# Mutating a minibinder against a DUF4367 protein

A lone tryptophan lies on a strand of the DUF4367 domain-containing protein from *Methanobrevibacter smithii*, forming a hydrophobic patch with a methionine and a valine. The binding site spreads from there across neighbouring strands and loops. An 86-residue minibinder meets it mainly through its second helix, with further contacts from helix 1, a loop and strand 3.

Target sequence: MINGYEQDYESIINEDSTNLYGDPIHSYTVSFNGEDGSVTISIMTRYSEPFTQEDALDAGSNNQYMTSTVENIGGKTGKLVEDRSLGHSEYSFWYVEDGVEIVIDSDSVDKIEYVISNAN

Starting binder: MSREELAKLAAETSFRILSLFYEEDEIKINIEQDEDYYIVVIKLKKPITKAQLAKFKHLMYHPDIPVIRYDEEEATIYIYVPKKPQ

Co-folded model of the target and the binder:
Amino acid sequence: MINGYEQDYESIINEDSTNLYGDPIHSYTVSFNGEDGSVTISIMTRYSEPFTQEDALDAGSNNQYMTSTVENIGGKTGKLVEDRSLGHSEYSFWYVEDGVEIVIDSDSVDKIEYVISNAN
Amino acid sequence: MSREELAKLAAETSFRILSLFYEEDEIKINIEQDEDYYIVVIKLKKPITKAQLAKFKHLMYHPDIPVIRYDEEEATIYIYVPKKPQ
């Protein structure tokens, strides 16, 4: 539950898949809609071994389209990835808790911080 | 693995992931190229949702794939694989 946002129940994806490296991954992905746009939260569990903090800090690249930096947002240390390839900024913040990798996608770092600070 | 092999793997993996959300005939994948990139072009019969795209991008993450773009008007995903290290 996140104040100011409504969970989009039709957006929920709760599926096993295989990533590009061939690892089996369970992911739960959901969008939350607010008046000022939406936020998407992904919670990923790797069956072969738990995610580590270093996995999250490997997210993203630094190139002409993308800037990736280690940040502390809402008390979580992780990787903030800014993707500019569409002519405006799209952000993802990657961090790990208890072997689970969490990614929060938004058009605004402030929304990411709000979600981290206000989600139970 | 070569950059061309990475583009092929990205195409194959994309088809597998998207098959969770689409029928086989709703996904058309071609690998194109220009001077600088192999480009995996994925045309979808219906728009991908934000949650589906997020799941797709996270599963397709690779340090040699700098960007995955989605064109809402064409319902098309583009995966750029540079021919040379960036």
């Amino acid at each position: 539950m996140i104040n100011g946002y409504e969970q989009d129940y039709e957006s929920i994806i709760n599926e096993d898949s295989t990533n590009l490296y061939g690892d089996p991954i369970h992911s739960y992905t959901v969008s939350f809609n607010g008046e000022d746009g939406s936020v998407t939260i992904s919670i990923m569990t790797r069956y072969s071994e738990p995610f580590t903090q270093e996995d999250a800090l490997d997210a993203g690249s630094n190139n002409q389209y993308m800037t990736s930096t280690v940040e502390n947002i809402g008390g979580k240390t992780g990787k903030l990835v800014e993707d500019r390839s569409l002519g405006h900024s799209e952000y993802s913040f990657w961090y790990v808790e208890d072997g689970v990798e969490i990614v929060i996608d938004s058009d605004s770092v402030d929304k990411i911080e709000y979600v981290i600070s206000n989600a139970n | 693995m070569s950059r061309e092999e990475l583009a092929k793997l990205a195409a194959e993996t994309s088809f597998r992931i998207l098959s969770l959300f689409y029928e086989e005939d709703e996904i058309k994948i071609n690998i194109e190229q220009d001077e600088d990139y192999y480009i995996v072009v994925i045309k979808l019969k219906k728009p991908i949702t934000k949650a589906q795209l997020a799941k797709f991008k996270h599963l397709m993450y690779h340090p040699d794939i700098p960007v995955i773009r989605y064109d809402e008007e064409e319902a098309t995903i583009y995966i750029y694989v540079p021919k040379k290290p960036q």

All structures and binding effects described here are computed predictions, and none has been measured. Each trial mutates the baseline, meaning the best binder so far, and is compared with it. Mutations carry forward only when they produce a new baseline.

## Trial 1: A54F and K57M

With A54F and K57M in helix 2, the design ranks lower. Binder A54 only grazes the target, whereas F54 rests against target T40 and D105. M57 brushes target D83, where the lysine had no stable partner. Binder K50 and H58 lose their hydrogen bonds to target S38 and S42, perhaps because the added bulk shifts the helix.

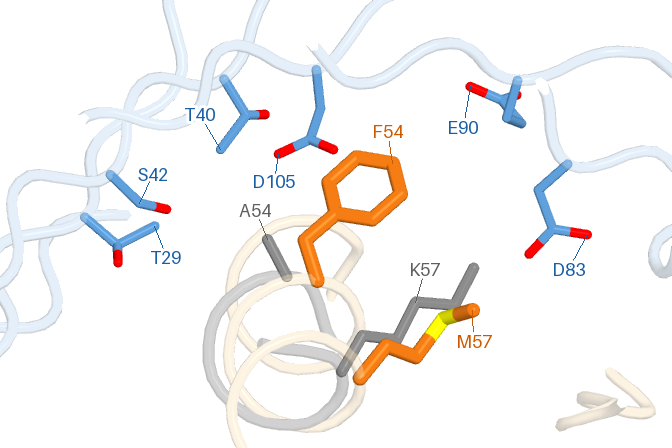
A54F and K57M near target T40, S42, D83 and D105, with old side chains gray, new ones orange and target residues blue. Each close-up shows one of several predicted models, with close polar atoms joined by dashes; the text counts only contacts that most of the models share.

## Trial 2: A51S and H58R

A51S with H58R, both in helix 2, gives a poorer predicted binder. S51 keeps alanine's packing against target S11 and I13 and adds a hydrogen bond to the S11 backbone. R58 still covers the target's hydrophobic M44, W94 and V103, but trades histidine's hydrogen bonds to S42 and D105 for a D105 salt bridge. A compact ring may suit this partly polar patch better, though neither mutation is tested alone.

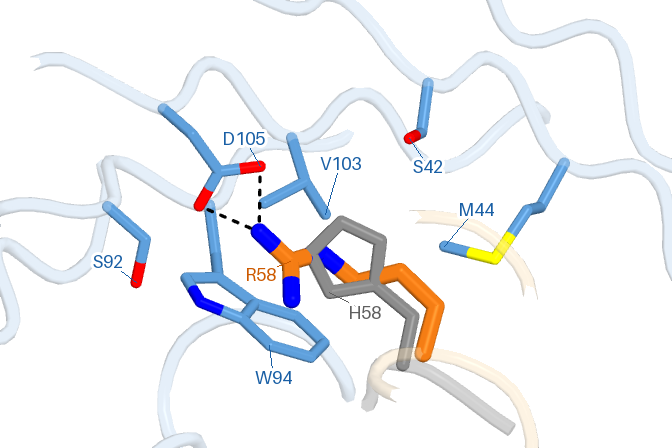
H58R among target S42, M44, W94, V103 and D105.

## Trial 3: M60Y

M60Y is predicted to be strongly deleterious. Binder M60, at the end of helix 2, lies against target L20, and the tyrosine variant cannot be placed reliably on the target. A rigid ring may not fit where flexible methionine does.

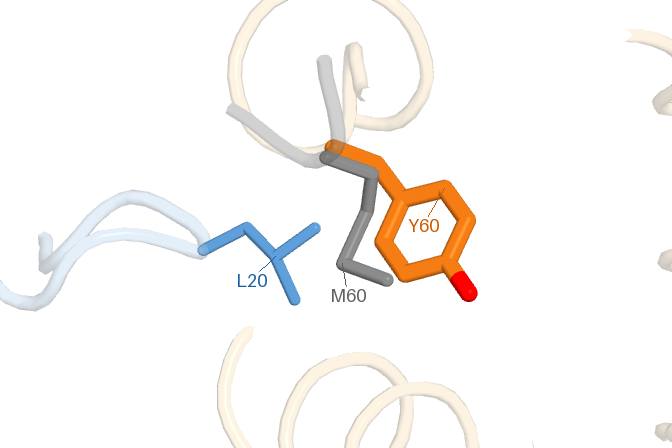
M60Y beside target L20.

## Trial 4: Q52K and H58R

The predicted effect of Q52K with H58R is negative. In the baseline, these helix 2 residues contact target I13 and the W94 patch, respectively. The variant's placement is too uncertain to read contacts from. H58R now appears in two lower-ranked designs, which casts suspicion on it without isolating it.

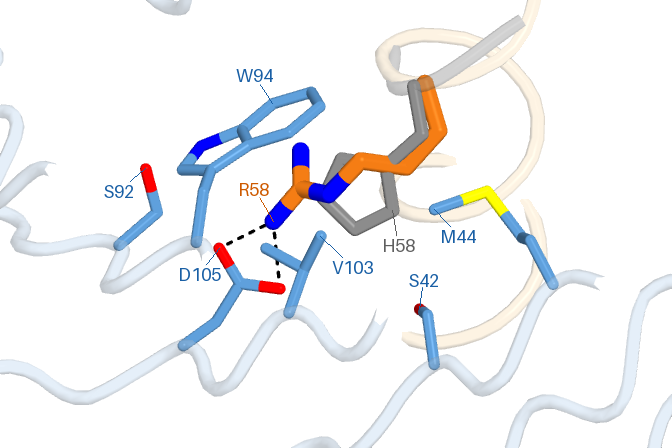
H58R with target S42, W94 and D105.

## Trial 5: K55R and K57H

K55R and K57H, in helix 2, are together predicted to be harmful. Binder K55 lies against target I13 and hydrogen-bonds to S27 and the E15 backbone, while binder K57 has no lasting contact. No dependable complex emerges for the variant, so the cause stays open.

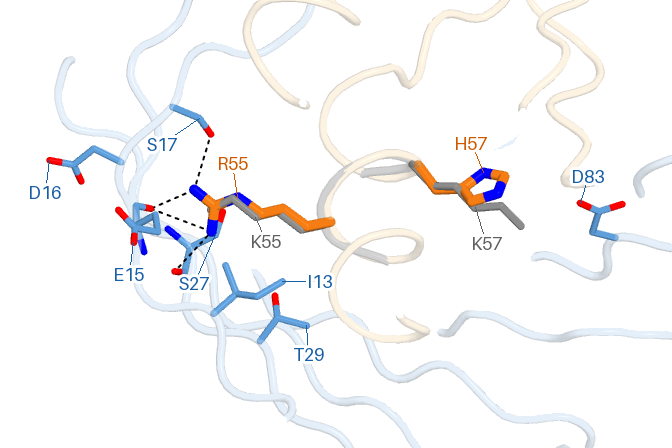
K55R and K57H with target I13, E15, S27 and D83.

## Trial 6: Q52E, L59K and Y70F

The design carrying Q52E, L59K and Y70F ranks far lower. In the baseline, binder Q52 contacts target I13, and Y70 on strand 3 skims target L86. Binder L59, in helix 2, nestles against target N19 and I25 and shares a backbone hydrogen bond with target L20. A charge beside I25 could be costly, but with three mutations and no trustworthy pose, that is conjecture.

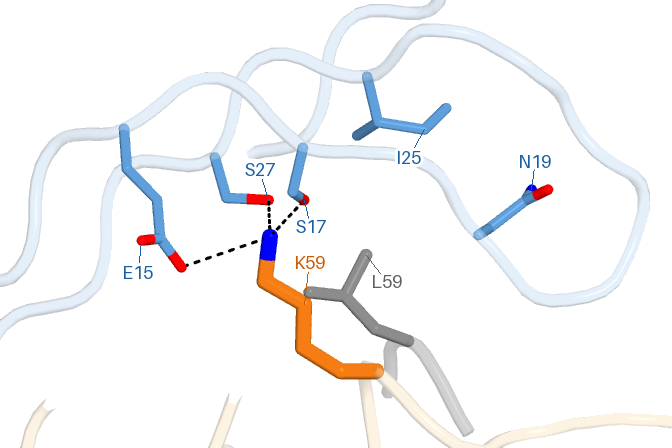
L59K near target S17, N19 and I25.

## Trial 7: R16Q and L59A

R16Q with L59A makes a better predicted binder, and both enter the baseline. Position 16, in helix 1, has no stable target contact before or after. Binder A59 retains the packing on target N19 and the backbone bond to L20, but no longer reaches I25. Binder K55 also loses its bond to target E15, and M60 its contact with target L20. These losses do not explain the gain.

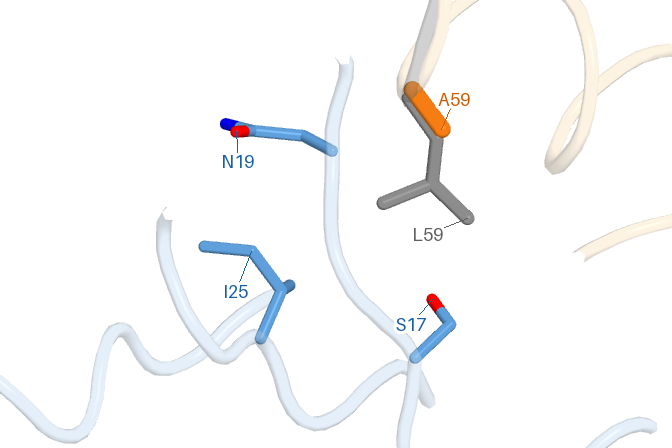
L59A with target S17, N19 and I25.

## Trial 8: A59N, Y61W and V67A

Together, A59N, Y61W and V67A are predicted to be neutral, so the baseline stands. N59 adds a hydrogen bond to target S17. In the binder's loop, W61 packs against target D58, A59 and G60 but lacks tyrosine's hydrogen bonds to that backbone. A67, on strand 3, contacts target Y65 as valine did. Gains and losses may cancel.

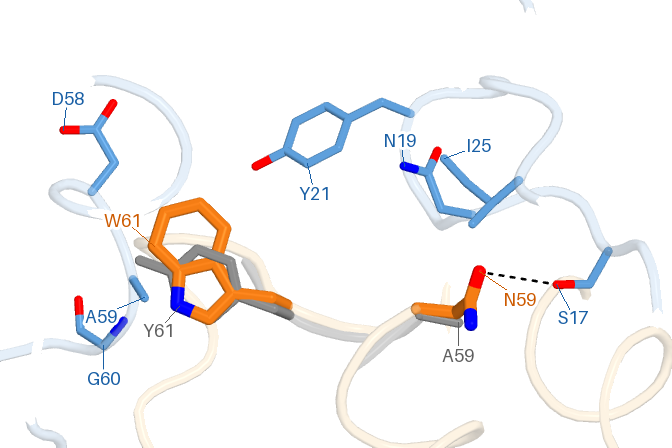
Y61W and A59N with target S17, N19, D58, A59 and G60.

## Trial 9: F21L and K50E

F21L with K50E has a large negative predicted effect. Binder F21, in helix 1, leans on target I13, a contact the smaller leucine loses. E50 hydrogen-bonds to target S38 as lysine did. Elsewhere, binder K55 loses its bond to target S27, and the P63 backbone gains one to target S61. Lost hydrophobic cover or extra negative charge near an acidic target could each be responsible.

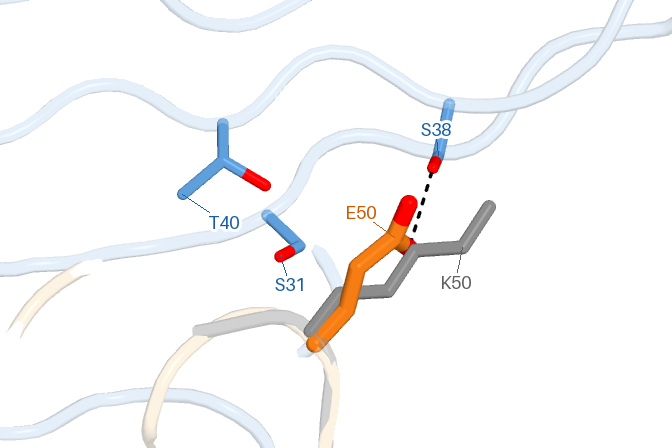
K50E near target S31, S38 and T40.

## Trial 10: A59R

A59R yields a much poorer predicted binder. Arginine keeps alanine's contacts, reaches target I25 and hydrogen-bonds to target S17 and S27. Meanwhile binder K55, one helical turn away, loses its bond to S17 and its packing on S27. The two positive side chains may compete for the same serines, offsetting the new contacts.

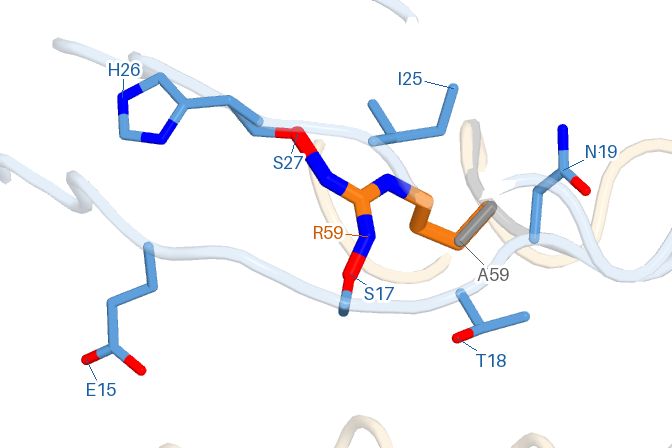
A59R among target S17, N19, I25 and S27.

## Trial 11: L6A and A54Y

The pair L6A and A54Y is predicted to be very harmful. Shortening binder L6 in helix 1 removes a glancing contact with target L20. Y54 presses on target T40 and D105, which alanine hardly reaches. Both designs with a ring at 54 rank lower, suggesting limited room, although each carries a second mutation.

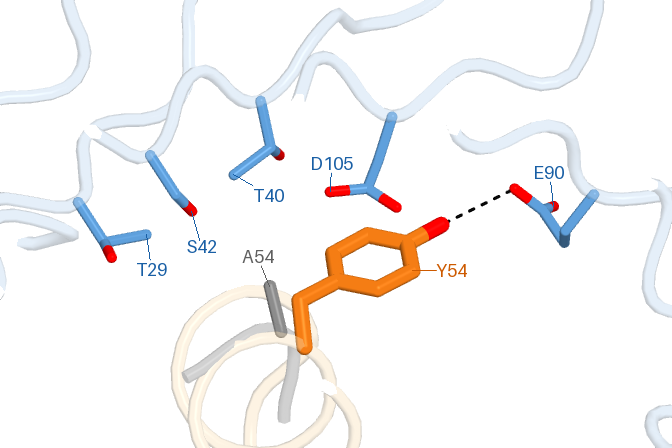
A54Y near target T29, T40, S42 and D105.

## Trial 12: P66E

P66E ranks far higher and joins the baseline. Binder P66, on strand 3, only grazes target N63 and M66. E66 packs against target N63 and Y65, hydrogen-bonds to Q64, and bonds to N63 through its own backbone. Binder Y37 also gains a bond to target Q64. Proline lacks a backbone NH and restricts the chain's shape, so replacing it plausibly lets the strand engage this polar loop.

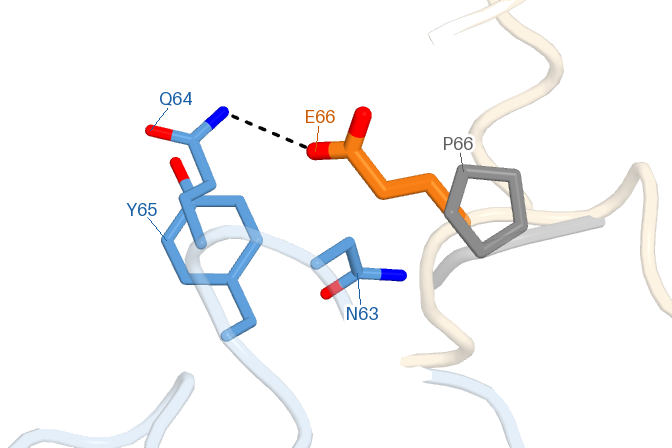
P66E beside target N63, Q64 and Y65.

## Trial 13: Y61W

On its own, Y61W is predicted to be harmless, with no gain to carry forward. Tryptophan gives up the hydrogen bonds to the backbone of target D58 and G60, but extends its packing from target A59 and G60 to Y21 and D58. The broader ring may compensate for the lost bonds.

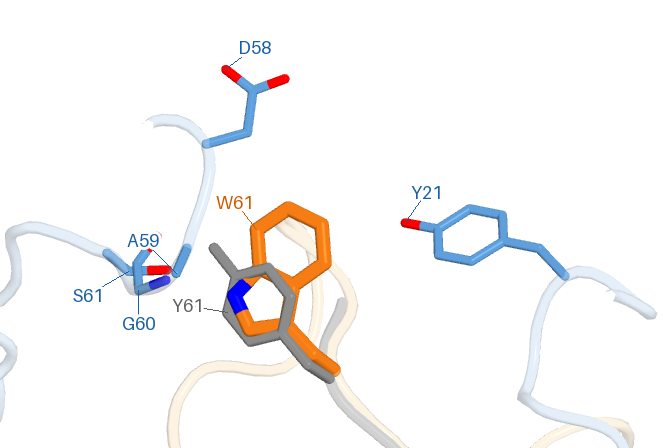
Y61W with target Y21, D58, A59 and G60.

## Trial 14: K55R and P63L

K55R combined with P63L is predicted to be highly deleterious. R55 keeps the bonds to target S17 and S27 but leaves I13. Binder P63, in the loop, skims target Y21 and S61, whereas L63 settles on target L20. Binder L9 and T13 lose that leucine, and binder A59 loses target N19. Although Y61 gains contacts with target G60, M66 and V81, the pattern suggests that helix 1 is displaced.

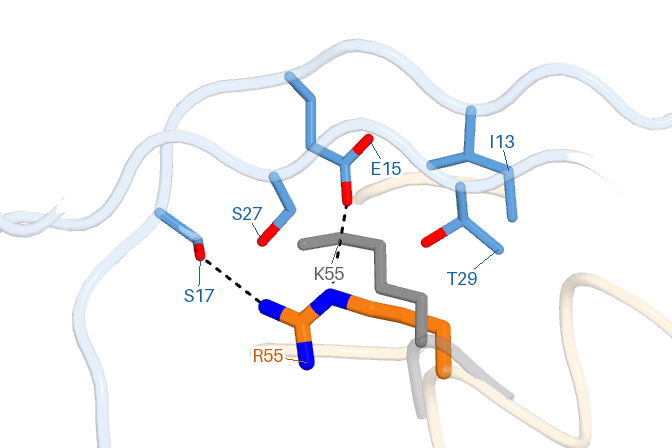
K55R near target I13, S17 and S27.

## Trial 15: L6S and V67S

With L6S and V67S, the design ranks lower. S6 loses leucine's faint contact with target L20, and S67 only brushes target Y65, against which valine packed. Binder Y61 also loses its bond to target D58. Alanine at 67 preserves the packing in trial 8, so a nonpolar side chain may suit the Y65 ring better.

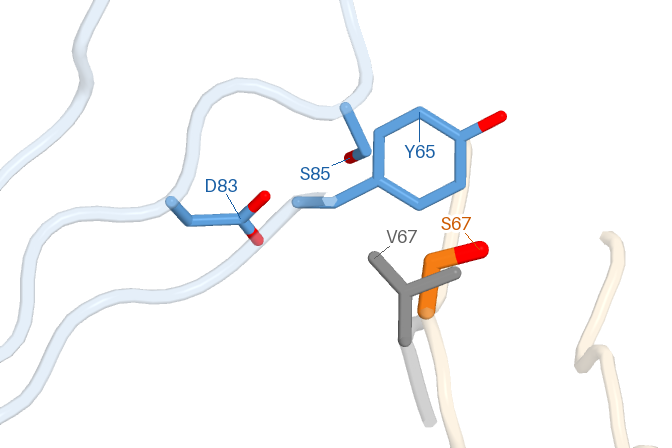
V67S near target Y65, D83 and S85.

## Trial 16: L9Y and A51G

L9Y plus A51G produces a far poorer predicted binder. Y9, in helix 1, stays on target L20 and adds a hydrogen bond to its backbone, while binder R69 gains one to target Y65. G51 loses most of alanine's contact with target S11 and I13. Glycine may also destabilize helix 2, though the tyrosine could share the blame.

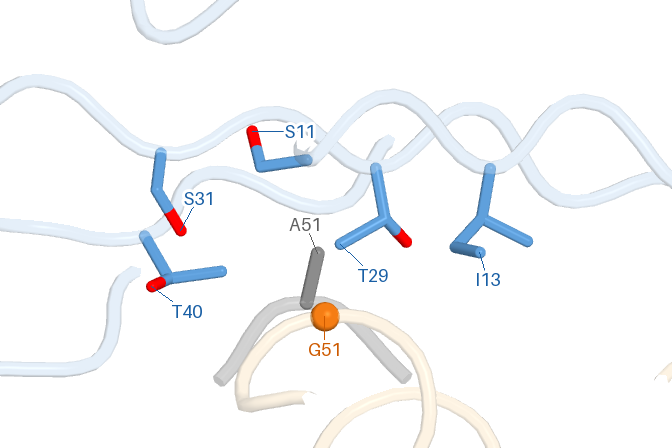
A51G near target S11, I13 and T29.

## Trial 17: Y61L

Y61L is predicted to be neutral and is not kept. Leucine contacts target A59 and W94, giving up tyrosine's packing on G60 and its bonds to the target backbone. As with tryptophan, those bonds appear dispensable when a hydrophobic side chain finds other packing.

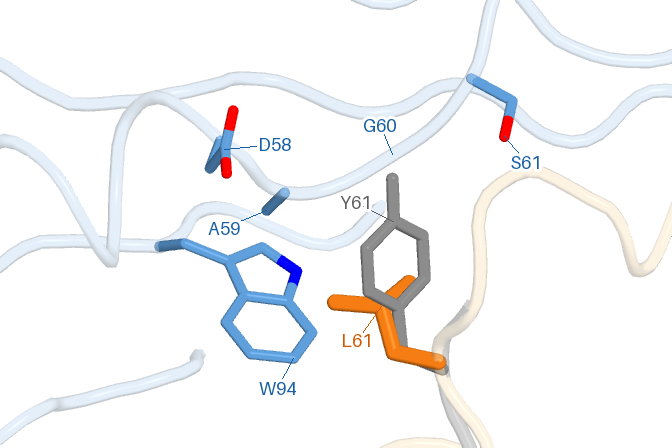
Y61L with target D58, A59, G60 and W94.

## Trial 18: K55F, A59L and Y61W

K55F, A59L and Y61W are jointly predicted to be beneficial, and all enter the baseline. F55 replaces lysine's hydrogen bonds with packing across target I13, E15, S17 and S27. The restored L59 regains target I25, and W61 lies on target A59, G60 and S61 without tyrosine's bonds. Binder K57 gains a salt bridge to target D83. Since Y61W alone is neutral, broader nonpolar packing from 55 and 59 is a likely contributor, but their shares cannot be separated.

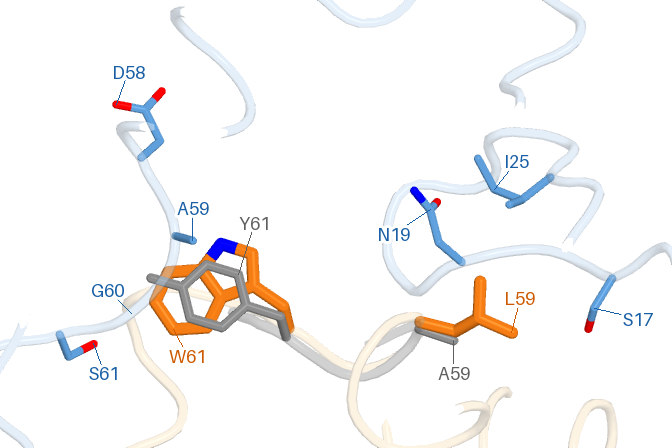
Y61W and A59L with target N19, I25, A59, G60 and S61.

## Trial 19: A51L, L59N and H62I

The predicted effect of A51L, L59N and H62I is negative. L51 extends beyond target S11 to I12, I13, T29, V30 and S31. N59 exchanges packing on target I25 for a bond to S17, and loop residue I62 keeps histidine's contacts with target L20 and Y21. Binder F55 loses target S17, and the K57 salt bridge breaks. Bulk at 51 may lift the helix, or N59 may compete with F55.

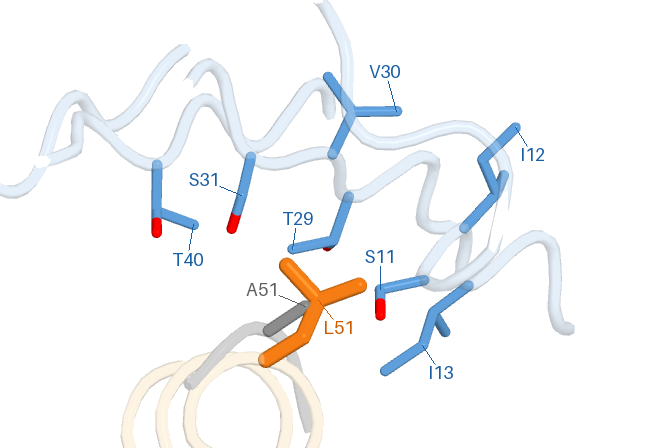
A51L among target S11, I13, T29 and S31.

## The resulting design

The best design comes from trial 18 and ranks far higher than the start, with a confidently predicted interface. It carries R16Q, K55F, Y61W and P66E, with position 59 back to leucine.

Final binder: MSREELAKLAAETSFQILSLFYEEDEIKINIEQDEDYYIVVIKLKKPITKAQLAFFKHLMWHPDIEVIRYDEEEATIYIYVPKKPQ

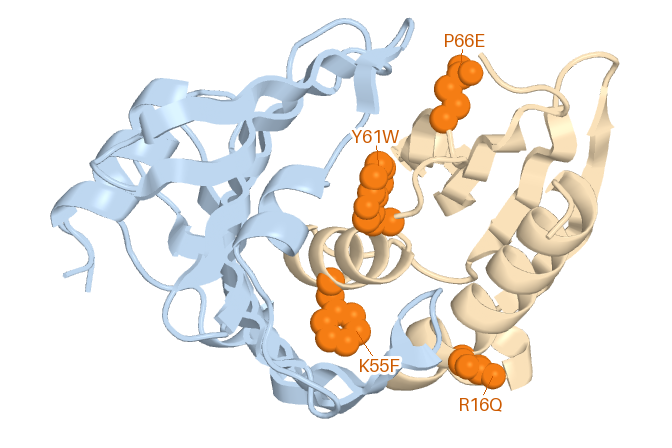
The final complex, with the target pale blue, the binder pale orange and side chains that differ from the start as orange spheres.

## What this target wants from a binder

The predictions favor a helix laid across the target's strands. Binder H58 covers target M44, W94 and V103 while bonding to S42 and D105, and hydrophobic F55 and L59 span the surface from target I13 to I25. Alanine also serves at 59, where every confidently placed variant keeps the backbone bond to target L20. Alanine looks safest at binder positions 51 and 54, while lysines at 50 and 57 reach target S38 and D83.

Around that helix, the models favor binder L9, T13 and M60 against target L20, and binder F21 against target I13. Glutamate in place of proline at 66, engaging the target's N63 to Y65 loop, gives the clearest predicted gain from one mutation. Binder position 67 appears to suit a small nonpolar residue, and 61 accepts tyrosine, tryptophan or leucine.

The predictions argue directly against tyrosine at binder position 60 and arginine at 59. Combined mutations also cast doubt on rings at 54, arginine at 55 or 58, and glycine or leucine at 51. Added hydrogen bonds are a poor guide here, since several lower-ranked designs gain them while losing contacts elsewhere.